# Refining a minibinder against a Paraburkholderia heme-binding protein

A lysine sits one helical turn from a phenylalanine in the site studied here, setting a positive charge beside a greasy ring. The target is a heme-binding protein from Paraburkholderia, possibly one domain of it, and the binder is an 82-residue helical miniprotein. Every structure and every shift in binding described here is computed, not measured.

Target sequence: MKQAMKLVEIATATAQKRHLAMSFAVLDPGGHLIMALRMDGAPFVSVDFARGKAFASVALGGQSGSTLEQRFKDDPSEYSNVSGAGYFAPFLPARGVFPVFVDGHLLGAVGASGAPSEIDDQVVKGAIEAIGATTVR

Starting binder: SSVQERFRRDLEELAAKTPPGRLDDEAVERIFKKYHPRINKEEFFEVLEQLEKEGHLDEAQLNQLKGFFDDMSAYVAFAQHQ

Predicted starting complex, target first:
């Protein structure tokens, strides 16, 4: 996804304006890392959380974090042994992530961590929409 | 509750010895581990908001603590089912 740098730049600028220290991760539809950024002051674990959220999004076909979180709450046994399955990245079904769609095609996902979940969602969704992509198919 | 009062005091102490800016990440994690799950997320946020309203936390520190508790709670919940 050639606009990953632009996504991260927009998300970072938004976080800076709001005096937040966040981490972001952009994954392709195969779940491979394209880019990650940890802002100064963001906890080091927040990069791993951002990556795990983005991985969970694309692993389930491009789902928002709210959908992933709700599915986990509704049936935790559906996610049993996911970490033991040998995935090459963490899996975190939590708010703070949106998939990236263009013309109905899943291009990847952007995950965020470091702020309250509703703010993580706002920052990520705003960045995706700002490049002309959507968070729904 | 007495658990909430101890949680409040631990946060007040951390904030009082922190210069303006972000709280120490290790101390935040230690406080989370000390009180989770005895204090639920609603109770965590209620105390945090009271402390910010009373001037013991600034808005950036409030967001730091809420962000950490949101994501760490989700991580622990998921990890318990693995």
């Amino acid at each position: 996804m050639k606009q990953a740098m632009k996504l991260v730049e927009i998300a970072t600028a938004t976080a800076q304006k709001r005096h937040l220290a966040m981490s972001f991760a952009v994954l392709d539809p195969g779940g491979h890392l394209i880019m990650a950024l940890r802002m100064d002051g963001a906890p080091f674990v927040s990069v791993d959380f951002a990556r795990g959220k983005a991985f969970a999004s694309v692993a389930l076909g491009g789902q928002s974090g709210s959908t992933l979180e709700q599915r986990f709450k509704d049936d935790p046994s559906e996610y049993s042994n996911v970490s033991g399955a040998g995935y090459f990245a963490p899996f975190l079904p939590a708010r703070g992530v949106f998939p990236v769609f263009v013309d109905g095609h899943l291009l990847g996902a952007v995950g965020a961590s470091g702020a309250p979940s509703e703010i993580d969602d706002q920052v990520v969704k705003g960045a995706i929409e700002a490049i002309g992509a959507t968070t729904v198919r | 509750s007495s658990v909430q009062e101890r949680f409040r005091r631990d946060l007040e102490e951390l904030a009082a010895k922190t210069p303006p800016g972000r709280l120490d990440d290790e101390a935040v994690e230690r406080i989370f581990k000390k009180y989770h799950p005895r204090i639920n997320k609603e109770e965590f946020f209620e105390v945090l908001e009271q402390l910010e309203k009373e001037g013991h936390l600034d808005e950036a520190q409030l967001n730091q603590l809420k962000g950490f508790f949101d994501d760490m709670s989700a991580y622990v919940a998921f990890a318990q089912h693995q």

The binder's fourth helix makes most of the initial contacts. Its Asp71 forms a salt bridge with that lysine, target Lys53, and joins binder Met72 and Tyr75 against the neighboring ring, target Phe49. Each mutant is built from and compared with the working design, the best one so far. Changes such as R22K always refer to the binder.

## 1. R22K and Q82E

What happens to predicted binding with R22K and Q82E is that it stays about level. In a binder loop, Lys22 still touches target Gly41 but lacks arginine's hydrogen bond to its backbone. At the binder's tip, Glu82 trades backbone hydrogen bonds with target Tyr79, Val82 and Ser83 for one to the Ser83 side chain, while binder His81 gains one to the backbone of target Pro76. These polar contacts seem able to rearrange at little cost. Neither change is kept.

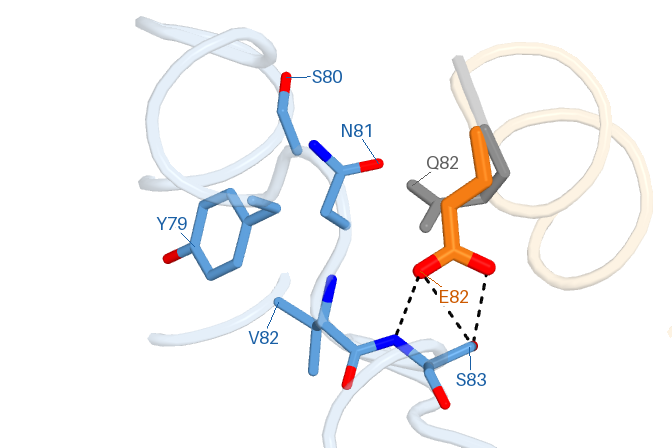
Q82E near target Tyr79, Val82 and Ser83, with the old side chain gray, the new one orange and target residues blue. Throughout, dashed lines are the polar contacts of just the one model drawn; only those that persist from model to model count as bonds in the text.

## 2. A74V and F78I

With A74V and F78I introduced in the fourth helix, the binder's predicted affinity falls. Val74 reaches further than alanine, meeting target Phe72, Leu92, Pro93 and Ala94. Ile78, however, keeps target Phe72 and Pro93 while losing Val82 and Phe91, and binder Gln82 loses its backbone hydrogen bonds. A branched side chain may cover this hydrophobic patch less well than a ring, though either change could be responsible. Both are dropped.

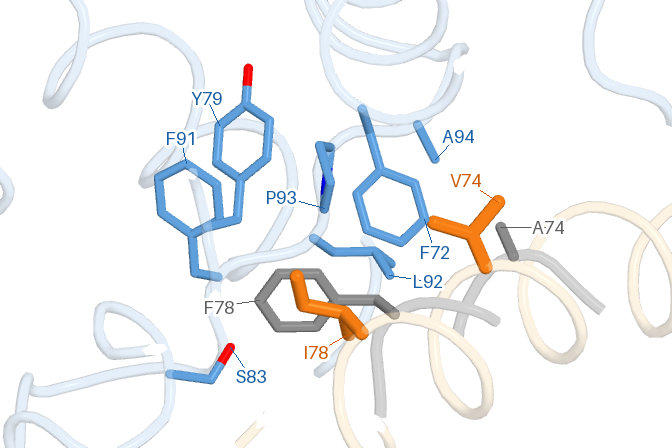
F78I and A74V beside target Phe72, Phe91, Leu92, Pro93 and Ala94.

## 3. A60L and A74L

Under A60L and A74L, the modelled interface becomes far weaker. Both lie in the fourth helix, where Ala60 has no lasting target contact and Ala74 only grazes target Leu92 and Ala94. The mutant cannot be placed reliably, so its contacts offer no explanation. Both mutants that enlarge position 74 fare badly, hinting at limited room there. The starting design stays.

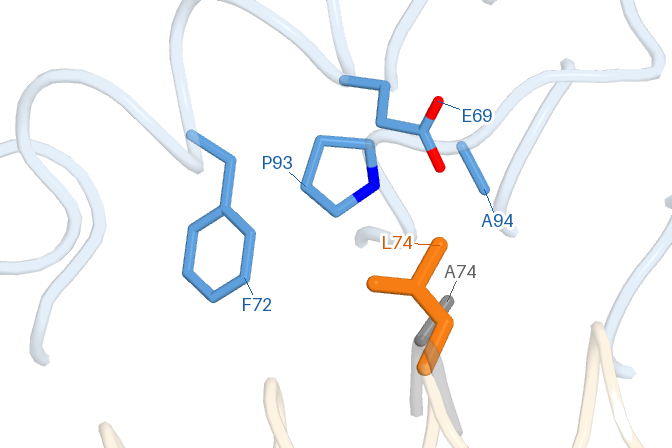
A74L near target Glu69, Phe72, Pro93 and Ala94.

## 4. V28M

What happens to computed binding with V28M is that it goes up. Val28, in the second helix, falls short of the target, whereas the longer, flexible methionine just reaches target Pro43. Binder Asp25 also gains a hydrogen bond to the backbone of target Phe44, although binder Arg22 loses its bond to target Gly41. Methionine plausibly helps the second helix settle against this loop. The mutant becomes the working design.

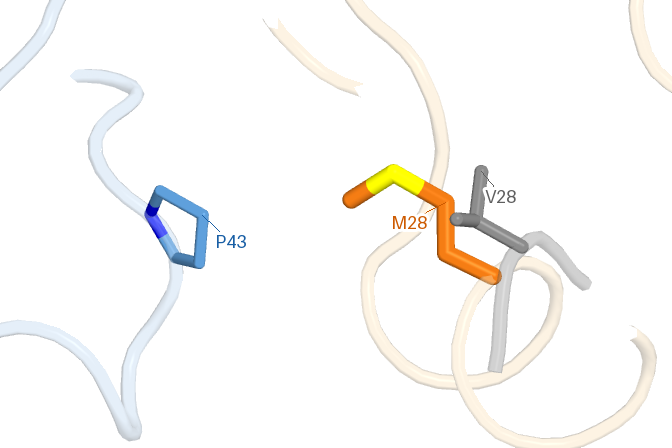
V28M next to target Pro43.

## 5. A77V

With A77V introduced, predicted affinity holds steady. In the fourth helix, valine turns alanine's glancing contact with target Phe72 into a fuller one. Binder Phe68 gains target Pro43, but binder Phe78 loses target Val82, so the gains and losses may cancel. Ala77 stays.

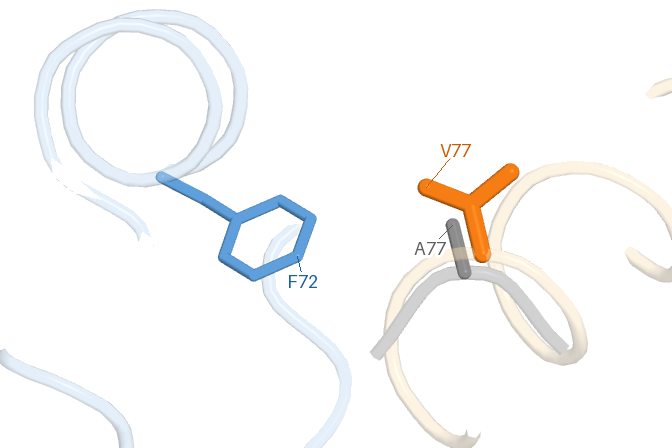
A77V next to target Phe72.

## 6. Q64I and D71Q

Under Q64I and D71Q, both in the fourth helix, the predicted interface becomes much weaker. Gln64 only brushes target Gly41 and Gly114, while Ile64 rests against target Ala21. Gln71 still touches target Phe49 and hydrogen-bonds to Lys53 and Ser113, but a neutral amide cannot form aspartate's salt bridge. That loss is the likelier cause, even though it also removes a possible repulsion from target Asp120. The pair is discarded.

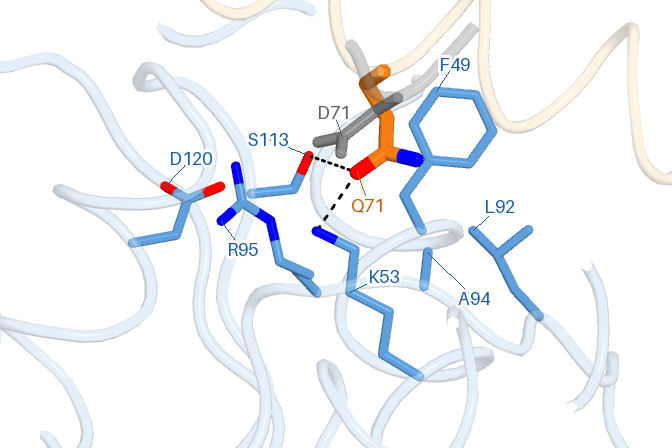
D71Q among target Phe49, Lys53, Arg95, Ser113 and Asp120.

## 7. R22K and N63Y

What happens to modelled binding with R22K and N63Y is that it hardly moves. Either loop residue at position 22 only skims target Gly41. In the fourth helix, Tyr63 keeps asparagine's contacts with target Leu20 and Pro116 and adds Ile119, but binder Asp70 loses its hydrogen bond to the backbone of target Ser117. The ring seems to fit without a net benefit, and the working design stands.

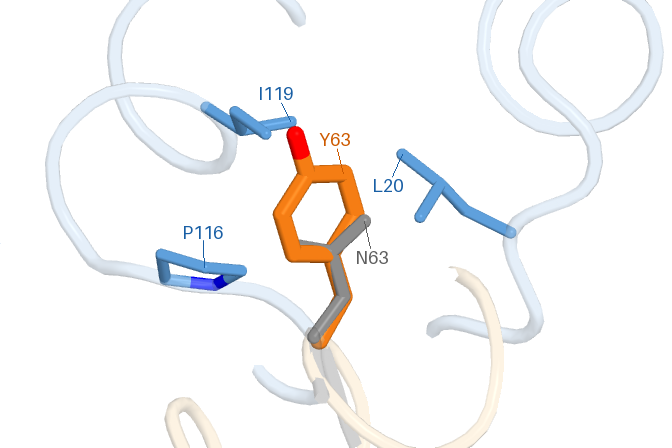
N63Y beside target Leu20, Pro116 and Ile119.

## 8. A60I and Q64I

With A60I and Q64I introduced, computed affinity rises. The positions are one turn apart in the fourth helix. Ile60 reaches target His19, which alanine does not, and Ile64 replaces glutamine's faint contacts with nonpolar packing against target Ala21 and Pro43. Binder Phe68 also meets target Val45. The isoleucines appear to extend the hydrophobic face of the helix, though their shares cannot be separated. Both join the working design, and the presence of Q64I here casts further suspicion on D71Q in mutant 6.

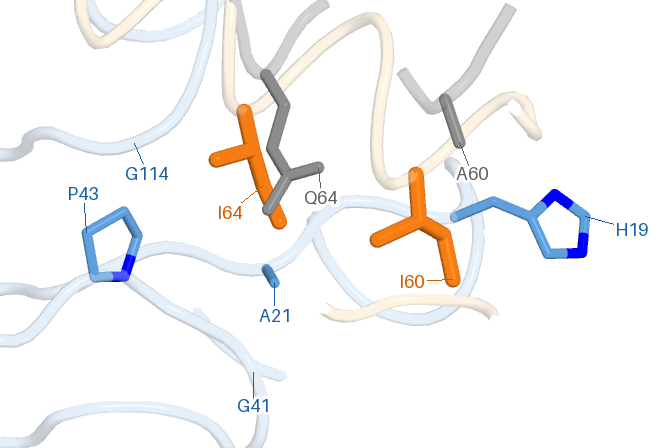
Q64I and A60I near target His19, Ala21 and Pro43.

## 9. N63V and F78Y

Under N63V and F78Y, the computed interface becomes far weaker. Val63 keeps target Leu20 but exchanges Pro116 for Ala115, and binder Ile64 loses target Ala21. Further along the same helix, Tyr78 retains target Phe72, Phe91 and Pro93 and hydrogen-bonds to Ser83, but loses Tyr79. Its hydroxyl may be awkward in a largely nonpolar patch, or valine may disturb the helix's seating. Neither change is adopted.

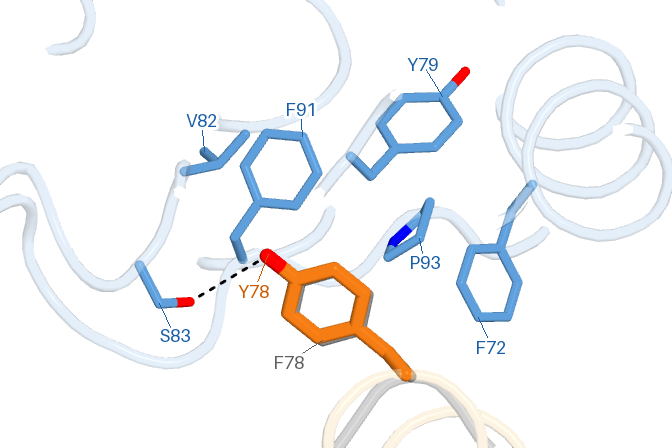
F78Y among target Phe72, Tyr79, Ser83, Phe91 and Pro93.

## 10. G67V and Q82T

What happens to predicted binding with G67V and Q82T is that it drops sharply. Gly67, in the fourth helix, lies lightly against target Gly114, Ala115 and Pro116, and the terminal Gln82 hydrogen-bonds to the backbone of target Tyr79, Val82 and Ser83. No dependable arrangement emerges for the mutant. Valine could crowd a spot suited to glycine, and threonine has less reach than glutamine, but both ideas are conjecture. Both changes are dropped.

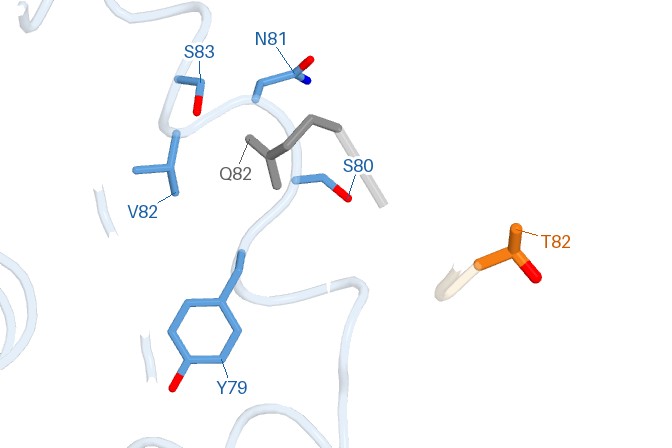
Q82T, with the mutant laid onto the earlier design's pose, near target Tyr79, Val82 and Ser83.

## 11. D70F and M72R

With D70F and M72R introduced in the fourth helix, expected affinity falls steeply. Asp70 hydrogen-bonds to both the backbone and side chain of target Ser117, and Met72 leans on target Phe49. The mutant's placement is too uncertain to read new contacts from. Still, phenylalanine cannot make those hydrogen bonds, and arginine brings charge to a greasy contact, so either could do harm. The working design stands.

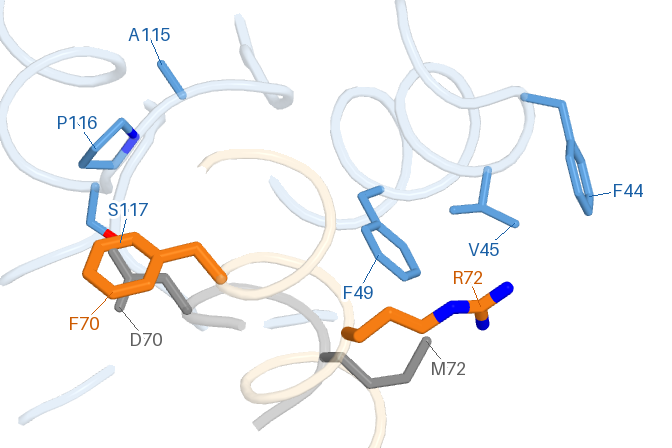
D70F and M72R near target Phe44, Val45, Phe49, Pro116 and Ser117.

## 12. F78A

Under F78A, the modelled interface becomes weaker. The binder's ring touches target Phe72, Tyr79, Phe91 and Pro93, of which alanine keeps only Pro93. Binder Gln82 also loses its hydrogen bonds to the backbone of target Tyr79 and Val82. Because this change comes alone, it shows that Phe78 matters to the prediction, probably by filling the aromatic patch and steadying the binder's tip. Phe78 stays.

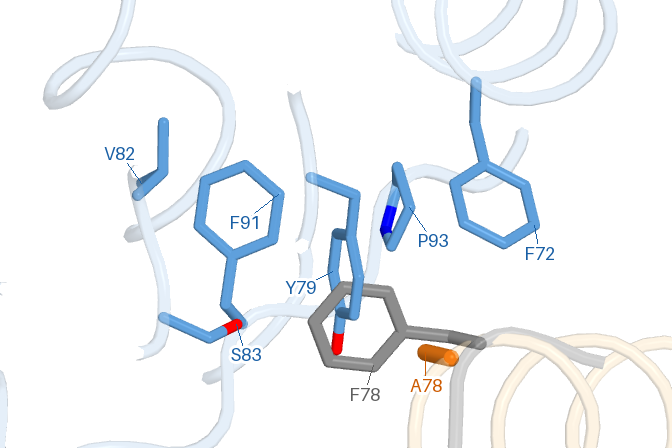
F78A among target Phe72, Tyr79, Phe91 and Pro93.

## 13. F7L and A79Q

What happens to computed binding with F7L and A79Q is that it improves. Position 7 is in the first helix and position 79 in the fourth, and neither makes a persistent target contact before or after. The contacts therefore do not explain the gain, although an effect on the binder's own fold is possible. Both changes enter the working design.

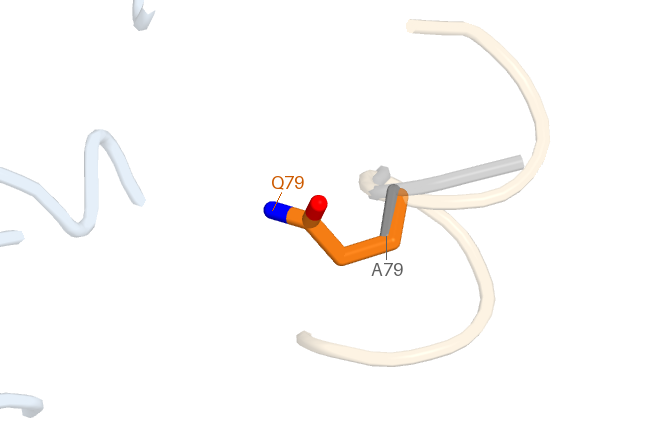
A79Q, with no target residue close enough to be drawn.

## 14. L48A

With L48A introduced, predicted affinity is essentially unchanged. This third-helix position stays clear of the target as either leucine or alanine, so trimming it takes nothing directly from the interface. Leu48 is retained.

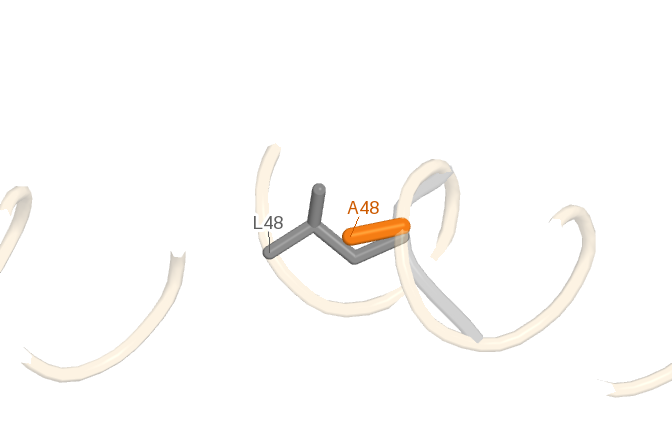
L48A, with no target residue near enough to show.

## 15. M28V and D71G

Under M28V and D71G, the predicted interface becomes far weaker. Restoring valine in the second helix gives up target Pro43, and binder Asp25 loses its packing against target Phe44. Gly71 has only a faint contact with target Phe49, without the salt bridge to Lys53 or the hydrogen bond to Ser113. Glycine also tends to loosen helices. Both changes probably contribute, since one undoes an earlier gain and the other echoes mutant 6. Neither is kept.

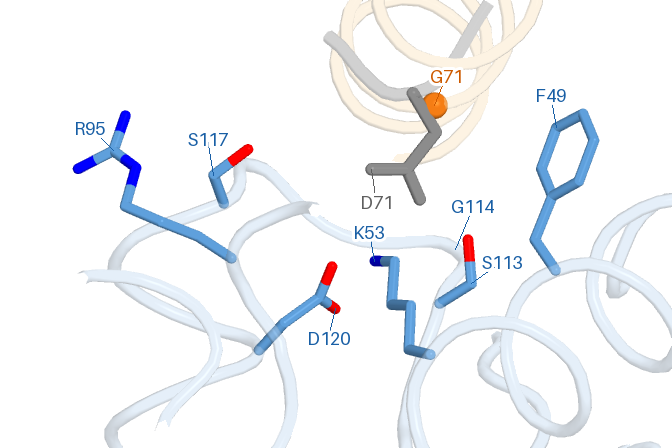
D71G near target Phe49, Lys53, Ser113 and Asp120.

## 16. M28S and K66R

What happens to modelled binding with M28S and K66R is that it goes down. Small, polar Ser28 loses methionine's contact with target Pro43, while Arg66, in the fourth helix, lies against target Pro116 just as lysine does. Position 28 is the likelier source of the loss, since valine also falls short there. The pair is set aside.

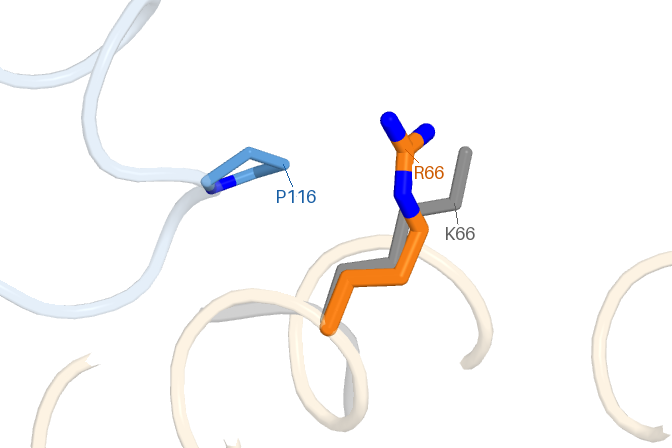
K66R next to target Pro116.

## 17. F45Y

With F45Y introduced, computed affinity stays about the same. Binder Phe45, in the third helix, has no regular contact with the target, and the slightly longer tyrosine only grazes target Pro116. So light a touch apparently adds little. The change is not carried forward.

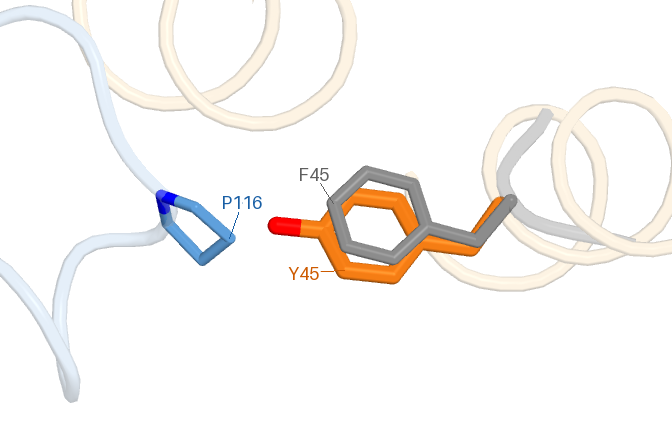
F45Y near target Pro116.

## 18. L62A and Y75F

Under L62A and Y75F, both in the fourth helix, the predicted interface becomes neither stronger nor weaker. Position 62 stays off the target either way. Phe75 sits against target Phe49 as tyrosine does, suggesting that the hydroxyl is dispensable for this contact. The working design stands.

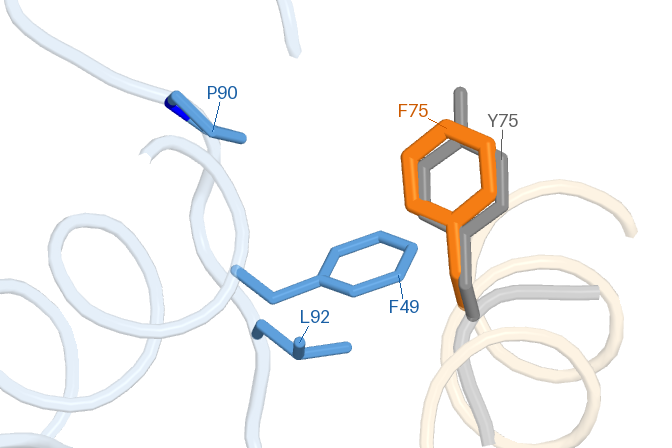
Y75F beside target Phe49, Pro90 and Leu92.

## The resulting design

The best design is mutant 13, which carries F7L, V28M, A60I, Q64I and A79Q. It is predicted to bind far better than the starting design, and its interface is modelled with confidence.

Final binder: SSVQERLRRDLEELAAKTPPGRLDDEAMERIFKKYHPRINKEEFFEVLEQLEKEGHLDEIQLNILKGFFDDMSAYVAFQQHQ

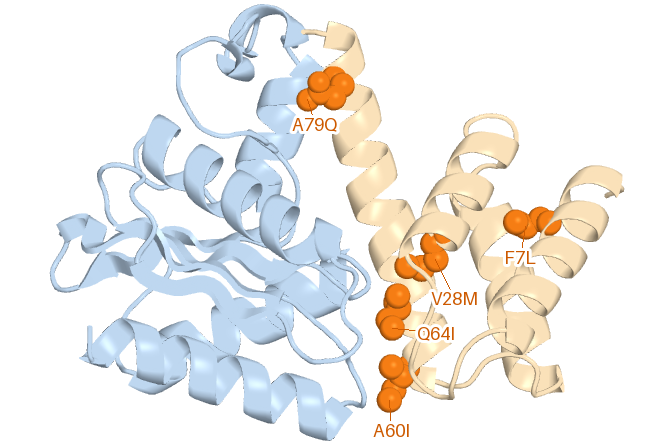
The final complex, with the target pale blue, the binder pale orange and side chains that differ from the start as orange spheres.

## What this target wants

The predictions favor a helix that offers hydrophobic side chains around a polar center. At that center, they favor binder Asp71 pairing with target Lys53 and Ser113, and binder Asp70 hydrogen-bonding to target Ser117, although both are tested only alongside other changes. Binder Met72 and a ring at position 75, tyrosine or phenylalanine, cover target Phe49.

The clearest single preferences are phenylalanine at binder position 78, against target Phe72, Tyr79, Phe91 and Pro93, and methionine at 28, long enough to reach target Pro43. Isoleucines at binder positions 60 and 64 are favored together, facing target His19, Ala21 and Pro43. Leu7 and Gln79 in the binder also help as a pair, for reasons the contacts leave open.

The predictions argue against shrinking binder residues 28 or 78. Less certainly, because the changes come in pairs, they also disfavor removing the acids at 70 and 71, charging 72, adding a hydroxyl at 78, and enlarging Gly67 or Ala74. Extra contact alone, as at binder positions 45 and 77, does not guarantee better predicted binding.